The target is a CxxC motif-containing protein from Spirochaetales.

Target sequence: MNDKKTFPMTCIICPMGCTMEVTTEGEGANRRVVSVTDNGCKRGPEYVEKELLNPTRTLTTTITVQNGDLTVVPVKTAGEVPKNMLLQCMEVIRRATVKAPIKTGDVLLHDILGTGVNVVSCARVNKK

Starting nanobody (VHH), numbered sequentially along the chain: QLQLVESGGGLVQPGGSLRLSCEASGFTVGIQDMAWYRQAPGKQRELVAFINFLGSTNYADSVKGRFTISRDNAKNTVYLQMNSLRPEDTAIYYCAKRNYSAFGRPYLYWGKGTPVTVSS

Backbone model:
């Protein structure tokens, strides 16, 4: 079965905003870019590969709480982070501590690993 | 609003010491890759010291044993302790933070810099 798909993409690398034709083959982790045409510069194909093949995920876990009526609080990323940075994000969160009180929605870590994504609380933790 | 403010630069005699500070706002310093770079007149900006999100450090060969990068998470500040200063260390020193573009390409966000002059 041939899994080729062809579709347009607009390049945002430069102000020209070239519309390219992109052909991919395969799915999921095996997806690859077969061709890029109508690109205005050499950067267009590079942009296509990074944009299409840079998967992202949300991360949910817990963070350690000091001076709280609970010792941990559930947290999530307020957006998606690159999938290849999930383990690094977990290392950051696993080593972090935050102080009670905590309200649902509080930003506990700002801009994790330079991704532009905050880590927010999913629950309340009262002070001891 | 992401901001890096360097301070602590100035004029110092050879063999002297300075401590540079980089106070950050708009992000949590202790969960970032942070660095100090320097640029001497007419030269390209070069890496001086690097501290990763886990706290591991790396230094340019020219400053190893003389400079120390550190951070204080309570003050959201990165430091560069510069000892045994030499005239060759004269430069503008920049604090830098690693960011990622929308398509995942790493780049550096720069502070304004603080000048350091080592001279008699």
């Amino acid at each position: 079965m041939n899994d080729k798909k062809t579709f347009p993409m607009t390049c945002i690398i430069c102000p020209m905003g070239c519309t390219m034709e992109v052909t991919t083959e395969g799915e999921g982790a095996n997806r690859r870019v077969v061709s890029v045409t109508d690109n205005g510069c050499k950067r267009g194909p590079e942009y296509v590969e990074k944009e299409l093949l840079n998967p992202t995920r949300t991360l949910t876990t817990t963070i350690t709480v000091q001076n709280g009526d609970l010792t941990v609080v559930p947290v999530k990323t307020a957006g998606e982070v690159p999938k290849n940075m999930l383990l690094q994000c977990m290392e950051v969160i696993r080593r972090a501590t935050v102080k009670a009180p905590i309200k649902t929605g509080d930003v506990l870590l700002h801009d994790i690993l330079g991704t532009g994504v905050n880590v927010v609380s999913c629950a309340r933790v009262n002070k001891k | 609003q992401l901001q890096l403010v360097e301070s602590g630069g100035g004029l110092v005699q050879p063999g002297g010491s300075l401590r540079l500070s980089c106070e950050a706002s708009g992000f949590t310093v202790g969960i970032q890759d942070m660095a100090w770079y320097r640029q001497a007149p007419g030269k390209q900006r070069e890496l001086v010291a690097f501290i990763n999100f886990l706290g591991s450090t790396n230094y340019a060969d020219s400053v190893k044993g003389r400079f120390t990068i550190s951070r204080d998470n309570a003050k959201n500040t990165v430091y560069l302790q510069m000892n045994s200063l030499r005239p060759e260390d004269t430069a503008i020193y920049y604090c830098a933070k690693r960011n990622y573009s929308a398509f995942g390409r790493p780049y550096l966000y720069w502070g304004k810099g603080t000048p350091v002059t080592v001279s008699s």

All structures here are predicted, and every effect on binding comes from a computed score for the interface rather than from a measurement.

## Trial 1: Position 27

The change is F to N at position 27, in the binder's CDR1, where the phenyl ring rests against target D111. Predicted binding is weaker than for the starting design, which serves as the baseline. The variant cannot be placed reliably on the target. A small polar amide probably fails to replace the broad packing surface of the ring.

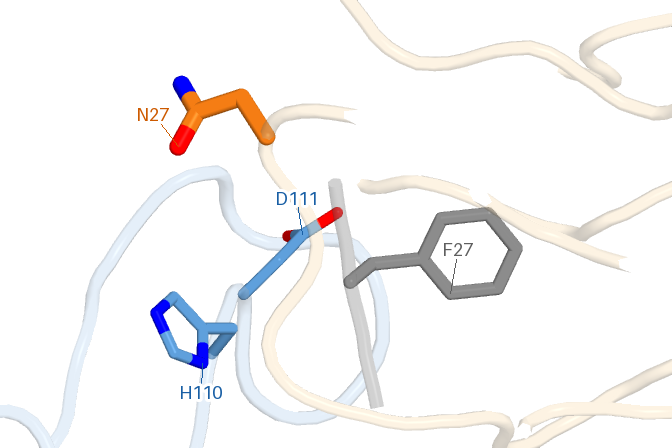
F to N at position 27, overlaid on the baseline pose, with the old side chain in gray, the new one in orange, and target H110 and D111 in blue. The close-ups each come from a single predicted structure, whose polar contacts are dashed; only those that persist from model to model count as bonds in the text.

## Trial 2: Position 31

CDR1 receives I to R at position 31. The isoleucine sits against target V92, L109 and I112, and its backbone hydrogen-bonds to that of target L113. Computed binding goes down. No dependable model of the complex emerges, but a long, charged side chain is likely a poor match for this aliphatic patch.

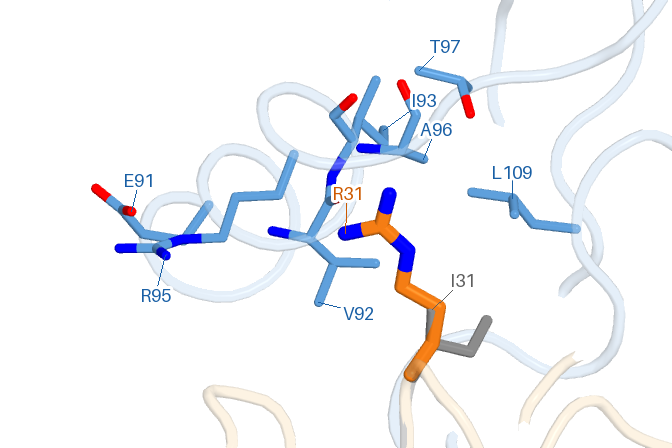
I to R at position 31, overlaid on the baseline pose, with target residues including E91, V92, R95 and L109.

## Trial 3: Position 28

This trial makes T to V at position 28 in CDR1. The threonine hydrogen-bonds to the backbone of target H110 through both its main chain and its side chain. The variant ranks lower than the baseline, and its binding geometry is uncertain. Valine resembles threonine in shape but has a methyl in place of the hydroxyl, which suggests that side-chain hydrogen bonding matters here.

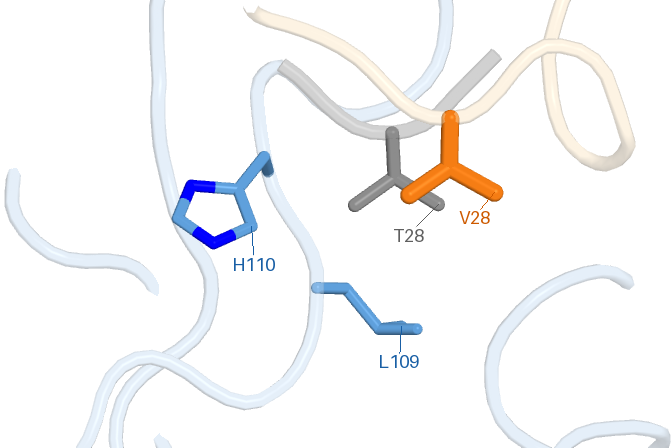
T to V at position 28, beside target L109 and H110.

## Trial 4: Position 102

In CDR3, A to H at position 102 replaces a residue with no consistent target contact. Predicted binding is essentially unchanged, and the baseline keeps alanine. The histidine only grazes target T56, so the larger side chain appears to be accommodated without finding a useful partner.

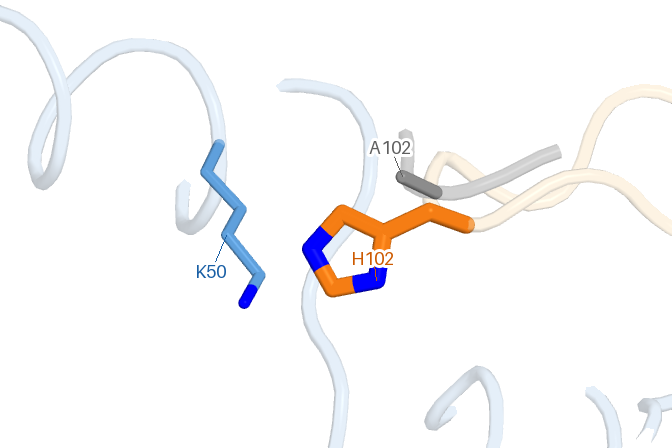
A to H at position 102, shown with target K50.

## Trial 5: Position 103

The change F to Y at position 103 adds a hydroxyl to a CDR3 residue that lies against target K50 and hydrogen-bonds through its backbone to target N54. The variant ranks about level with the baseline and is not carried forward. The tyrosine packs against N54 in place of those earlier contacts, perhaps an exchange of interactions with similar value.

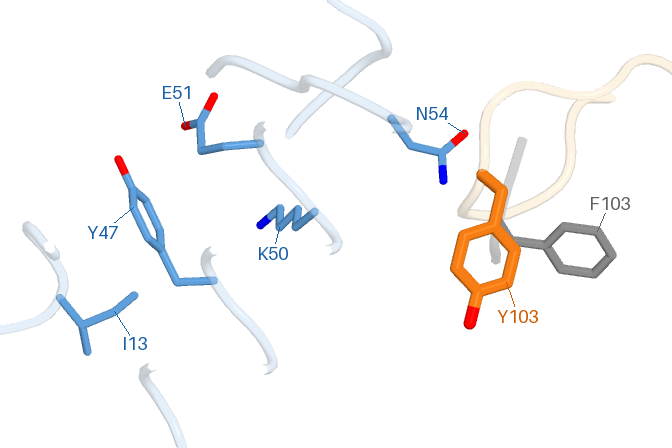
F to Y at position 103, among target I13, Y47, K50, E51 and N54.

## Trial 6: Position 100

Also in CDR3 is Y to I at position 100. The tyrosine contacts target M85 and shares a main-chain hydrogen bond with target G114. Computed binding holds about steady, so tyrosine stays. Isoleucine preserves both interactions and also lies against target G114 and T115. An aromatic ring thus seems dispensable if another hydrophobic group meets the methionine.

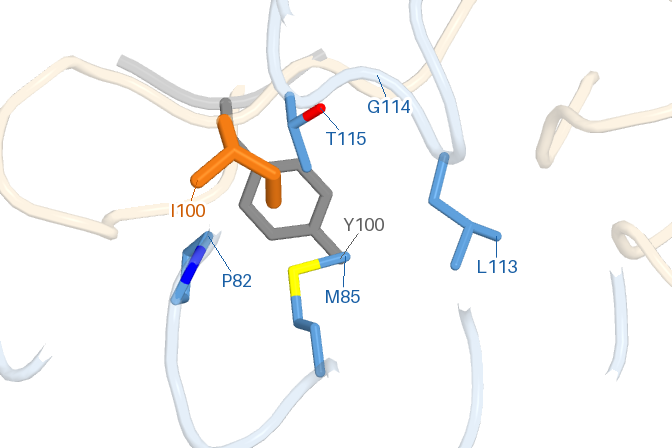
Y to I at position 100, with target residues including M85, G114 and T115.

## Trial 7: Position 100

With Y to R at position 100, a positive charge replaces the ring that touches target M85, on the residue whose backbone pairs with target G114. The change is computed to be unfavorable. The prediction does not settle on a bound arrangement, and a plausible cause is that the strongly hydrated guanidinium group suits the nonpolar contact poorly.

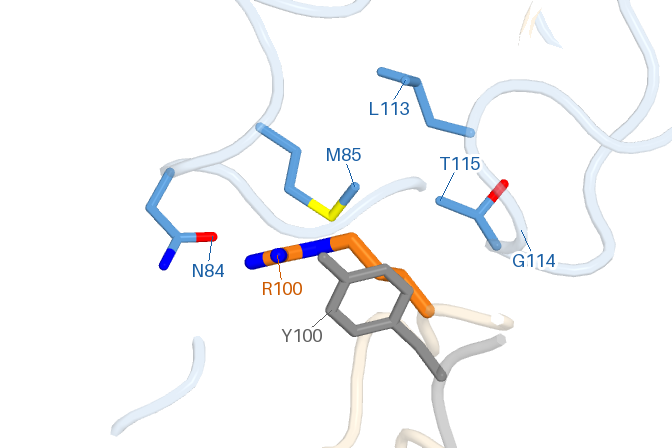
Y to R at position 100, overlaid on the baseline pose near target N84, M85, G114 and T115.

## Trial 8: Position 98

The change is R to H at position 98, a CDR3 residue that only brushes target L113 and G114. The variant is inferior by the score and has no trustworthy placement on the target. Such marginal contacts do not explain the result, although the arginine might help to shape the loop.

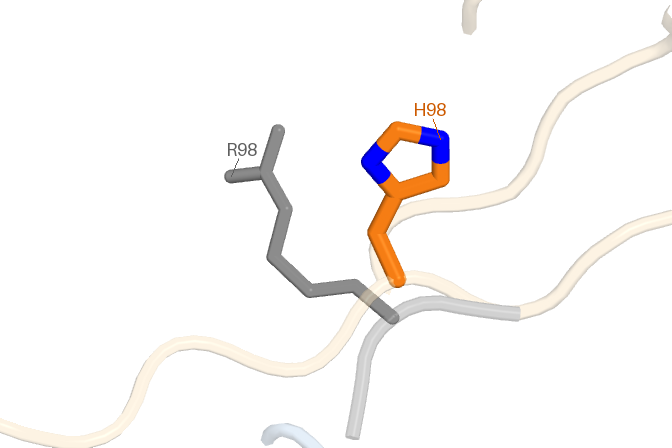
R to H at position 98, overlaid on the baseline pose, with no target residue near enough to be drawn.

## Trial 9: Position 54

In CDR2, L to H at position 54 alters a side chain that leans on target R95. Predicted binding is weaker, and the model is too uncertain to assign new contacts. Leucine may fit along the methylene portion of the arginine better than a rigid, more polar imidazole can.

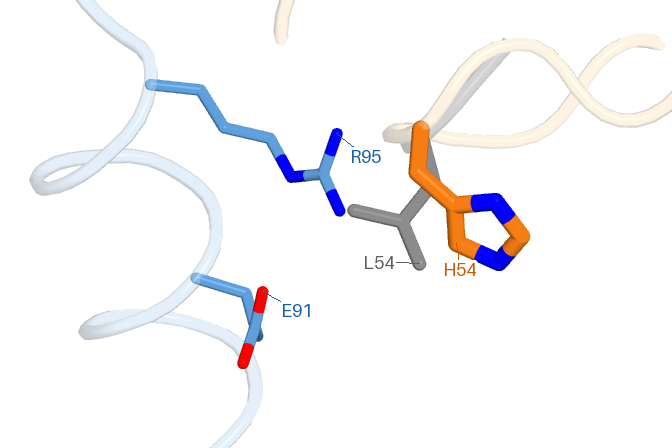
L to H at position 54, overlaid on the baseline pose beside target E91 and R95.

## Trial 10: Position 31

The change I to L at position 31 puts an isomer at the CDR1 site that meets target V92, L109 and I112. It ranks lower than the baseline, with no well-defined bound structure. Since size and hydrophobicity are nearly preserved, the site appears sensitive to shape. The beta branch of isoleucine may fit the patch better, or favor the backbone conformation that pairs with target L113.

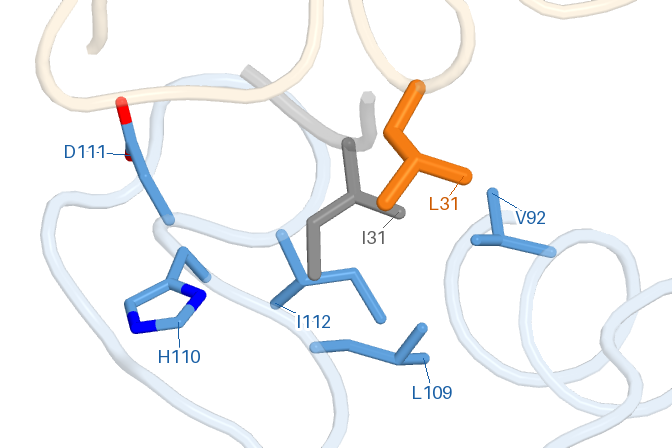
I to L at position 31, with target residues including V92, L109 and I112.

## Trial 11: Position 28

The change T to D at position 28 introduces a carboxylate where the CDR1 threonine hydrogen-bonds to the backbone of target H110. Computed binding goes up, and this variant becomes the baseline. Aspartate retains both kinds of bond to that backbone, adds a hydrogen bond to the H110 side chain, and packs against the same residue. The gain probably comes from a short acceptor that engages the imidazole as well as the main chain, bonds that the valine side chain could not offer.

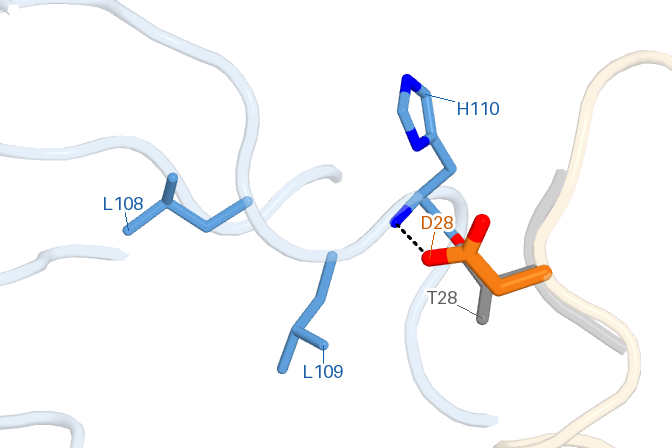
T to D at position 28, beside target L108, L109 and H110.

## Trial 12: Position 31

On the baseline carrying D28, the change is I to T at position 31. Here the isoleucine contacts target V92 and I112 and keeps its main-chain bond to target L113. The substitution is computed to be unfavorable, and the binder's placement becomes unreliable. Threonine is beta-branched but smaller and polar. Together with the arginine and leucine results, this suggests that the site needs both nonpolar bulk and a particular shape.

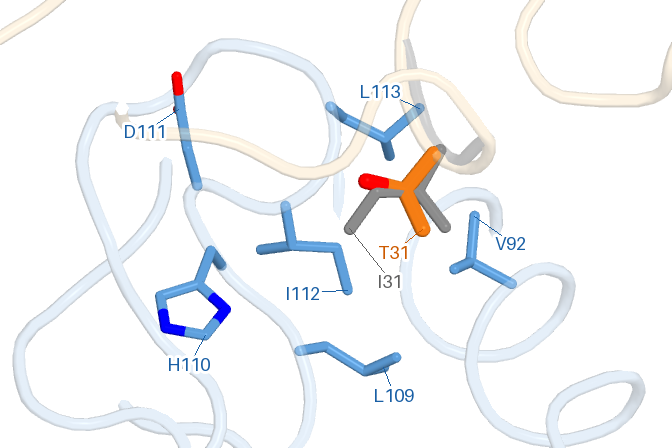
I to T at position 31, overlaid on the baseline pose near target V92, L109, I112 and L113.

## Trial 13: Position 32

The change Q to N at position 32 removes one methylene from a CDR1 side chain that hydrogen-bonds to the backbone of target D111 and G114. Predicted binding is much stronger, and the baseline now carries both D28 and N32. Asparagine keeps those hydrogen bonds and also packs against target L113. Elsewhere, binder I31 regains contact with target L109, and binder Y100 gains packing against target G114. The shorter amide may let the binder sit closer to this target loop, which would account for the added contacts in both CDR1 and CDR3.

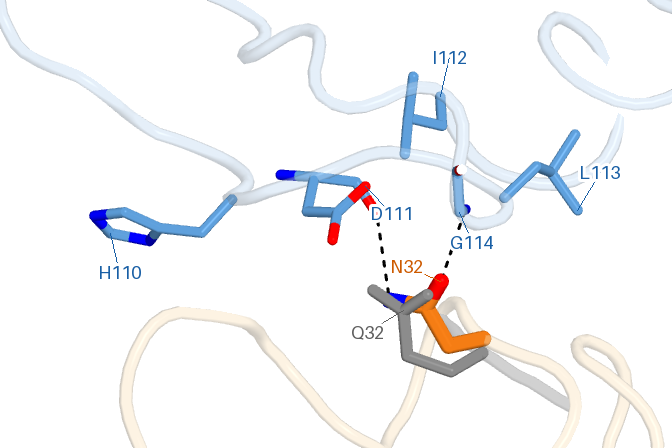
Q to N at position 32, alongside target H110, D111, I112, L113 and G114.

## Trial 14: Position 97

At the base of CDR3, K to R at position 97 replaces the lysine that forms a salt bridge with target D111. Computed binding goes down sharply, and no reliable complex is obtained. Positive charge alone is apparently insufficient. The longer side chain and its broad guanidinium group may not fit where the compact lysine amine meets the aspartate.

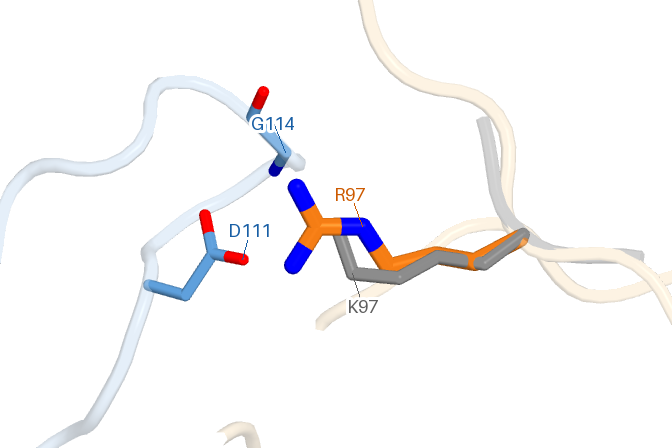
K to R at position 97, overlaid on the baseline pose with target D111 and G114.

## Trial 15: Position 54

The change is L to E at position 54. In the current baseline, this CDR2 leucine lies against both E91 and R95 on a target helix. The variant ranks far lower, and its contacts cannot be assigned with confidence. Glutamate could in principle pair with R95, but it would also bring like charge close to E91. Given the histidine result, loss of nonpolar packing is a likely shared cause.

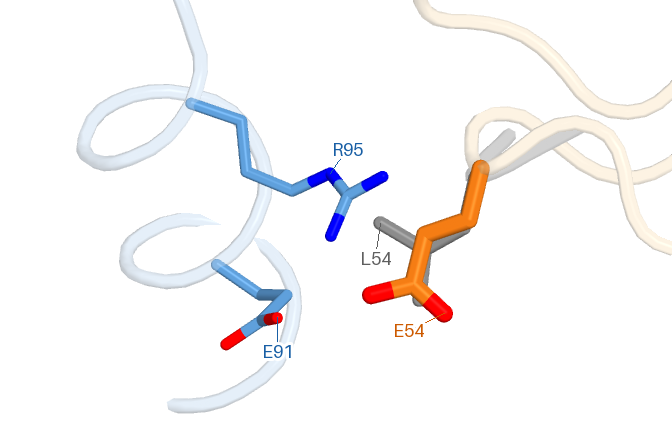
L to E at position 54, overlaid on the baseline pose next to target E91 and R95.

## Trial 16: Position 32

The change N to I at position 32 puts a hydrocarbon in place of the amide that bonds to the backbone of target D111 and G114 and touches target L113. The variant is inferior by the score. Isoleucine packs against all three residues but makes neither hydrogen bond, and binder Y100 loses its packing against G114. Nonpolar contact seemingly cannot compensate for leaving the target's backbone groups without their partner.

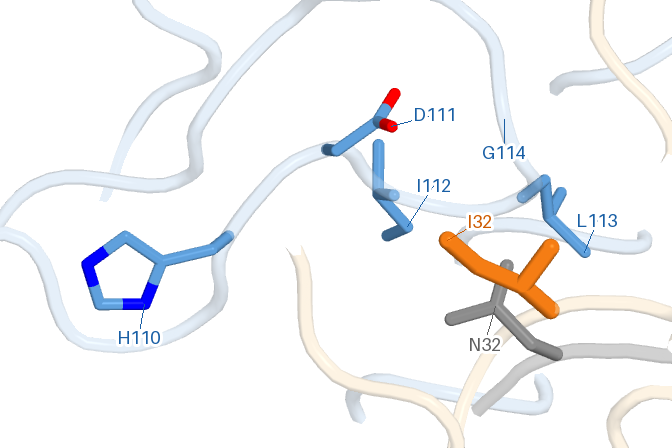
N to I at position 32, with the target segment from H110 to G114.

## Trial 17: Position 100

In CDR3, Y to N at position 100 replaces a tyrosine that now rests on target M85 and G114 and shares a backbone hydrogen bond with the latter. Predicted binding is much weaker, with the bound orientation left in doubt. Asparagine is probably too short and polar to cover M85. This reading agrees with the earlier tolerance of isoleucine and the penalty for arginine.

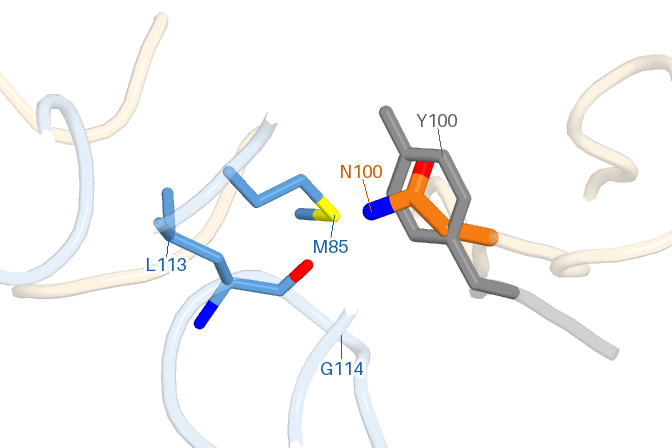
Y to N at position 100, overlaid on the baseline pose near target M85, L113 and G114.

## Trial 18: Position 53

The change is F to T at position 53 in CDR2, where the ring spans Q88 and V92 of the target helix and L113 of the target loop. It is computed to be strongly unfavorable, and the model yields no convincing placement. Threonine likely lacks the reach and nonpolar area to bridge helix and loop.

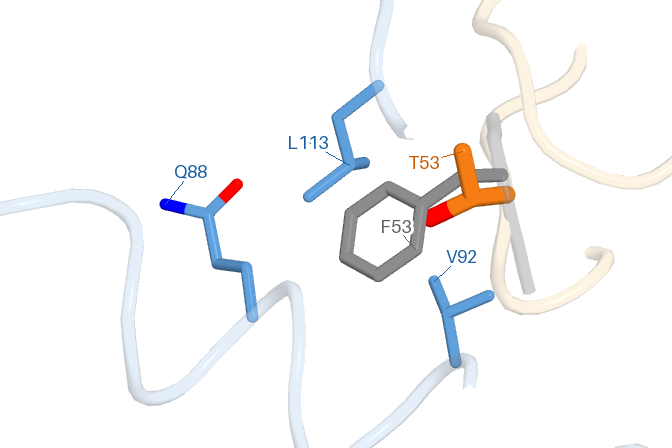
F to T at position 53, overlaid on the baseline pose with target Q88, V92 and L113.

## Final design

The best design combines T to D at position 28 with Q to N at position 32. It ranks far higher than the starting design, and its interface is predicted with moderate confidence.

Final sequence: QLQLVESGGGLVQPGGSLRLSCEASGFDVGINDMAWYRQAPGKQRELVAFINFLGSTNYADSVKGRFTISRDNAKNTVYLQMNSLRPEDTAIYYCAKRNYSAFGRPYLYWGKGTPVTVSS

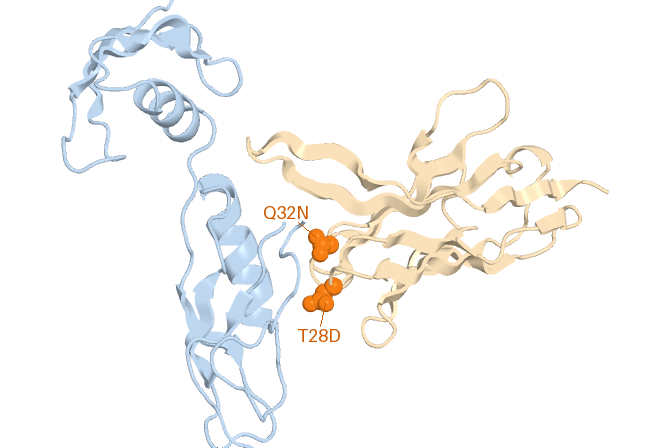
The whole final complex, with the target in pale blue, the binder in pale orange, and the changed binder side chains D28 and N32 as orange spheres.

## What the predictions favor

The predictions favor a binder that hydrogen-bonds along the target loop from H110 to G114 while covering the neighboring nonpolar surface. Short polar side chains in CDR1 serve the first purpose. Binder D28 engages both the backbone and the side chain of target H110, and binder N32 bonds to the backbone of target D111 and G114. Binder K97 adds a salt bridge to D111.

For packing, the predictions favor binder F27 against target D111, binder I31 on target V92, L109 and I112, binder F53 between the helix and the loop, and binder L54 along target E91 and R95. Binder position 100 appears to need a sizable hydrophobic group against target M85, with tyrosine and isoleucine comparable in the starting design. Positions 102 and 103 each tolerate the one substitution tried, whereas binder R98 is preferred to histidine despite little direct contact.

Most disfavored variants lack a reliable structure, so the reasons behind these preferences remain inferences. The computed results argue against nonpolar side chains at binder positions 28 and 32, and against small polar or charged replacements at the packing positions. They also argue against treating similar residues as interchangeable, since both leucine at position 31 and arginine at position 97 weaken predicted binding.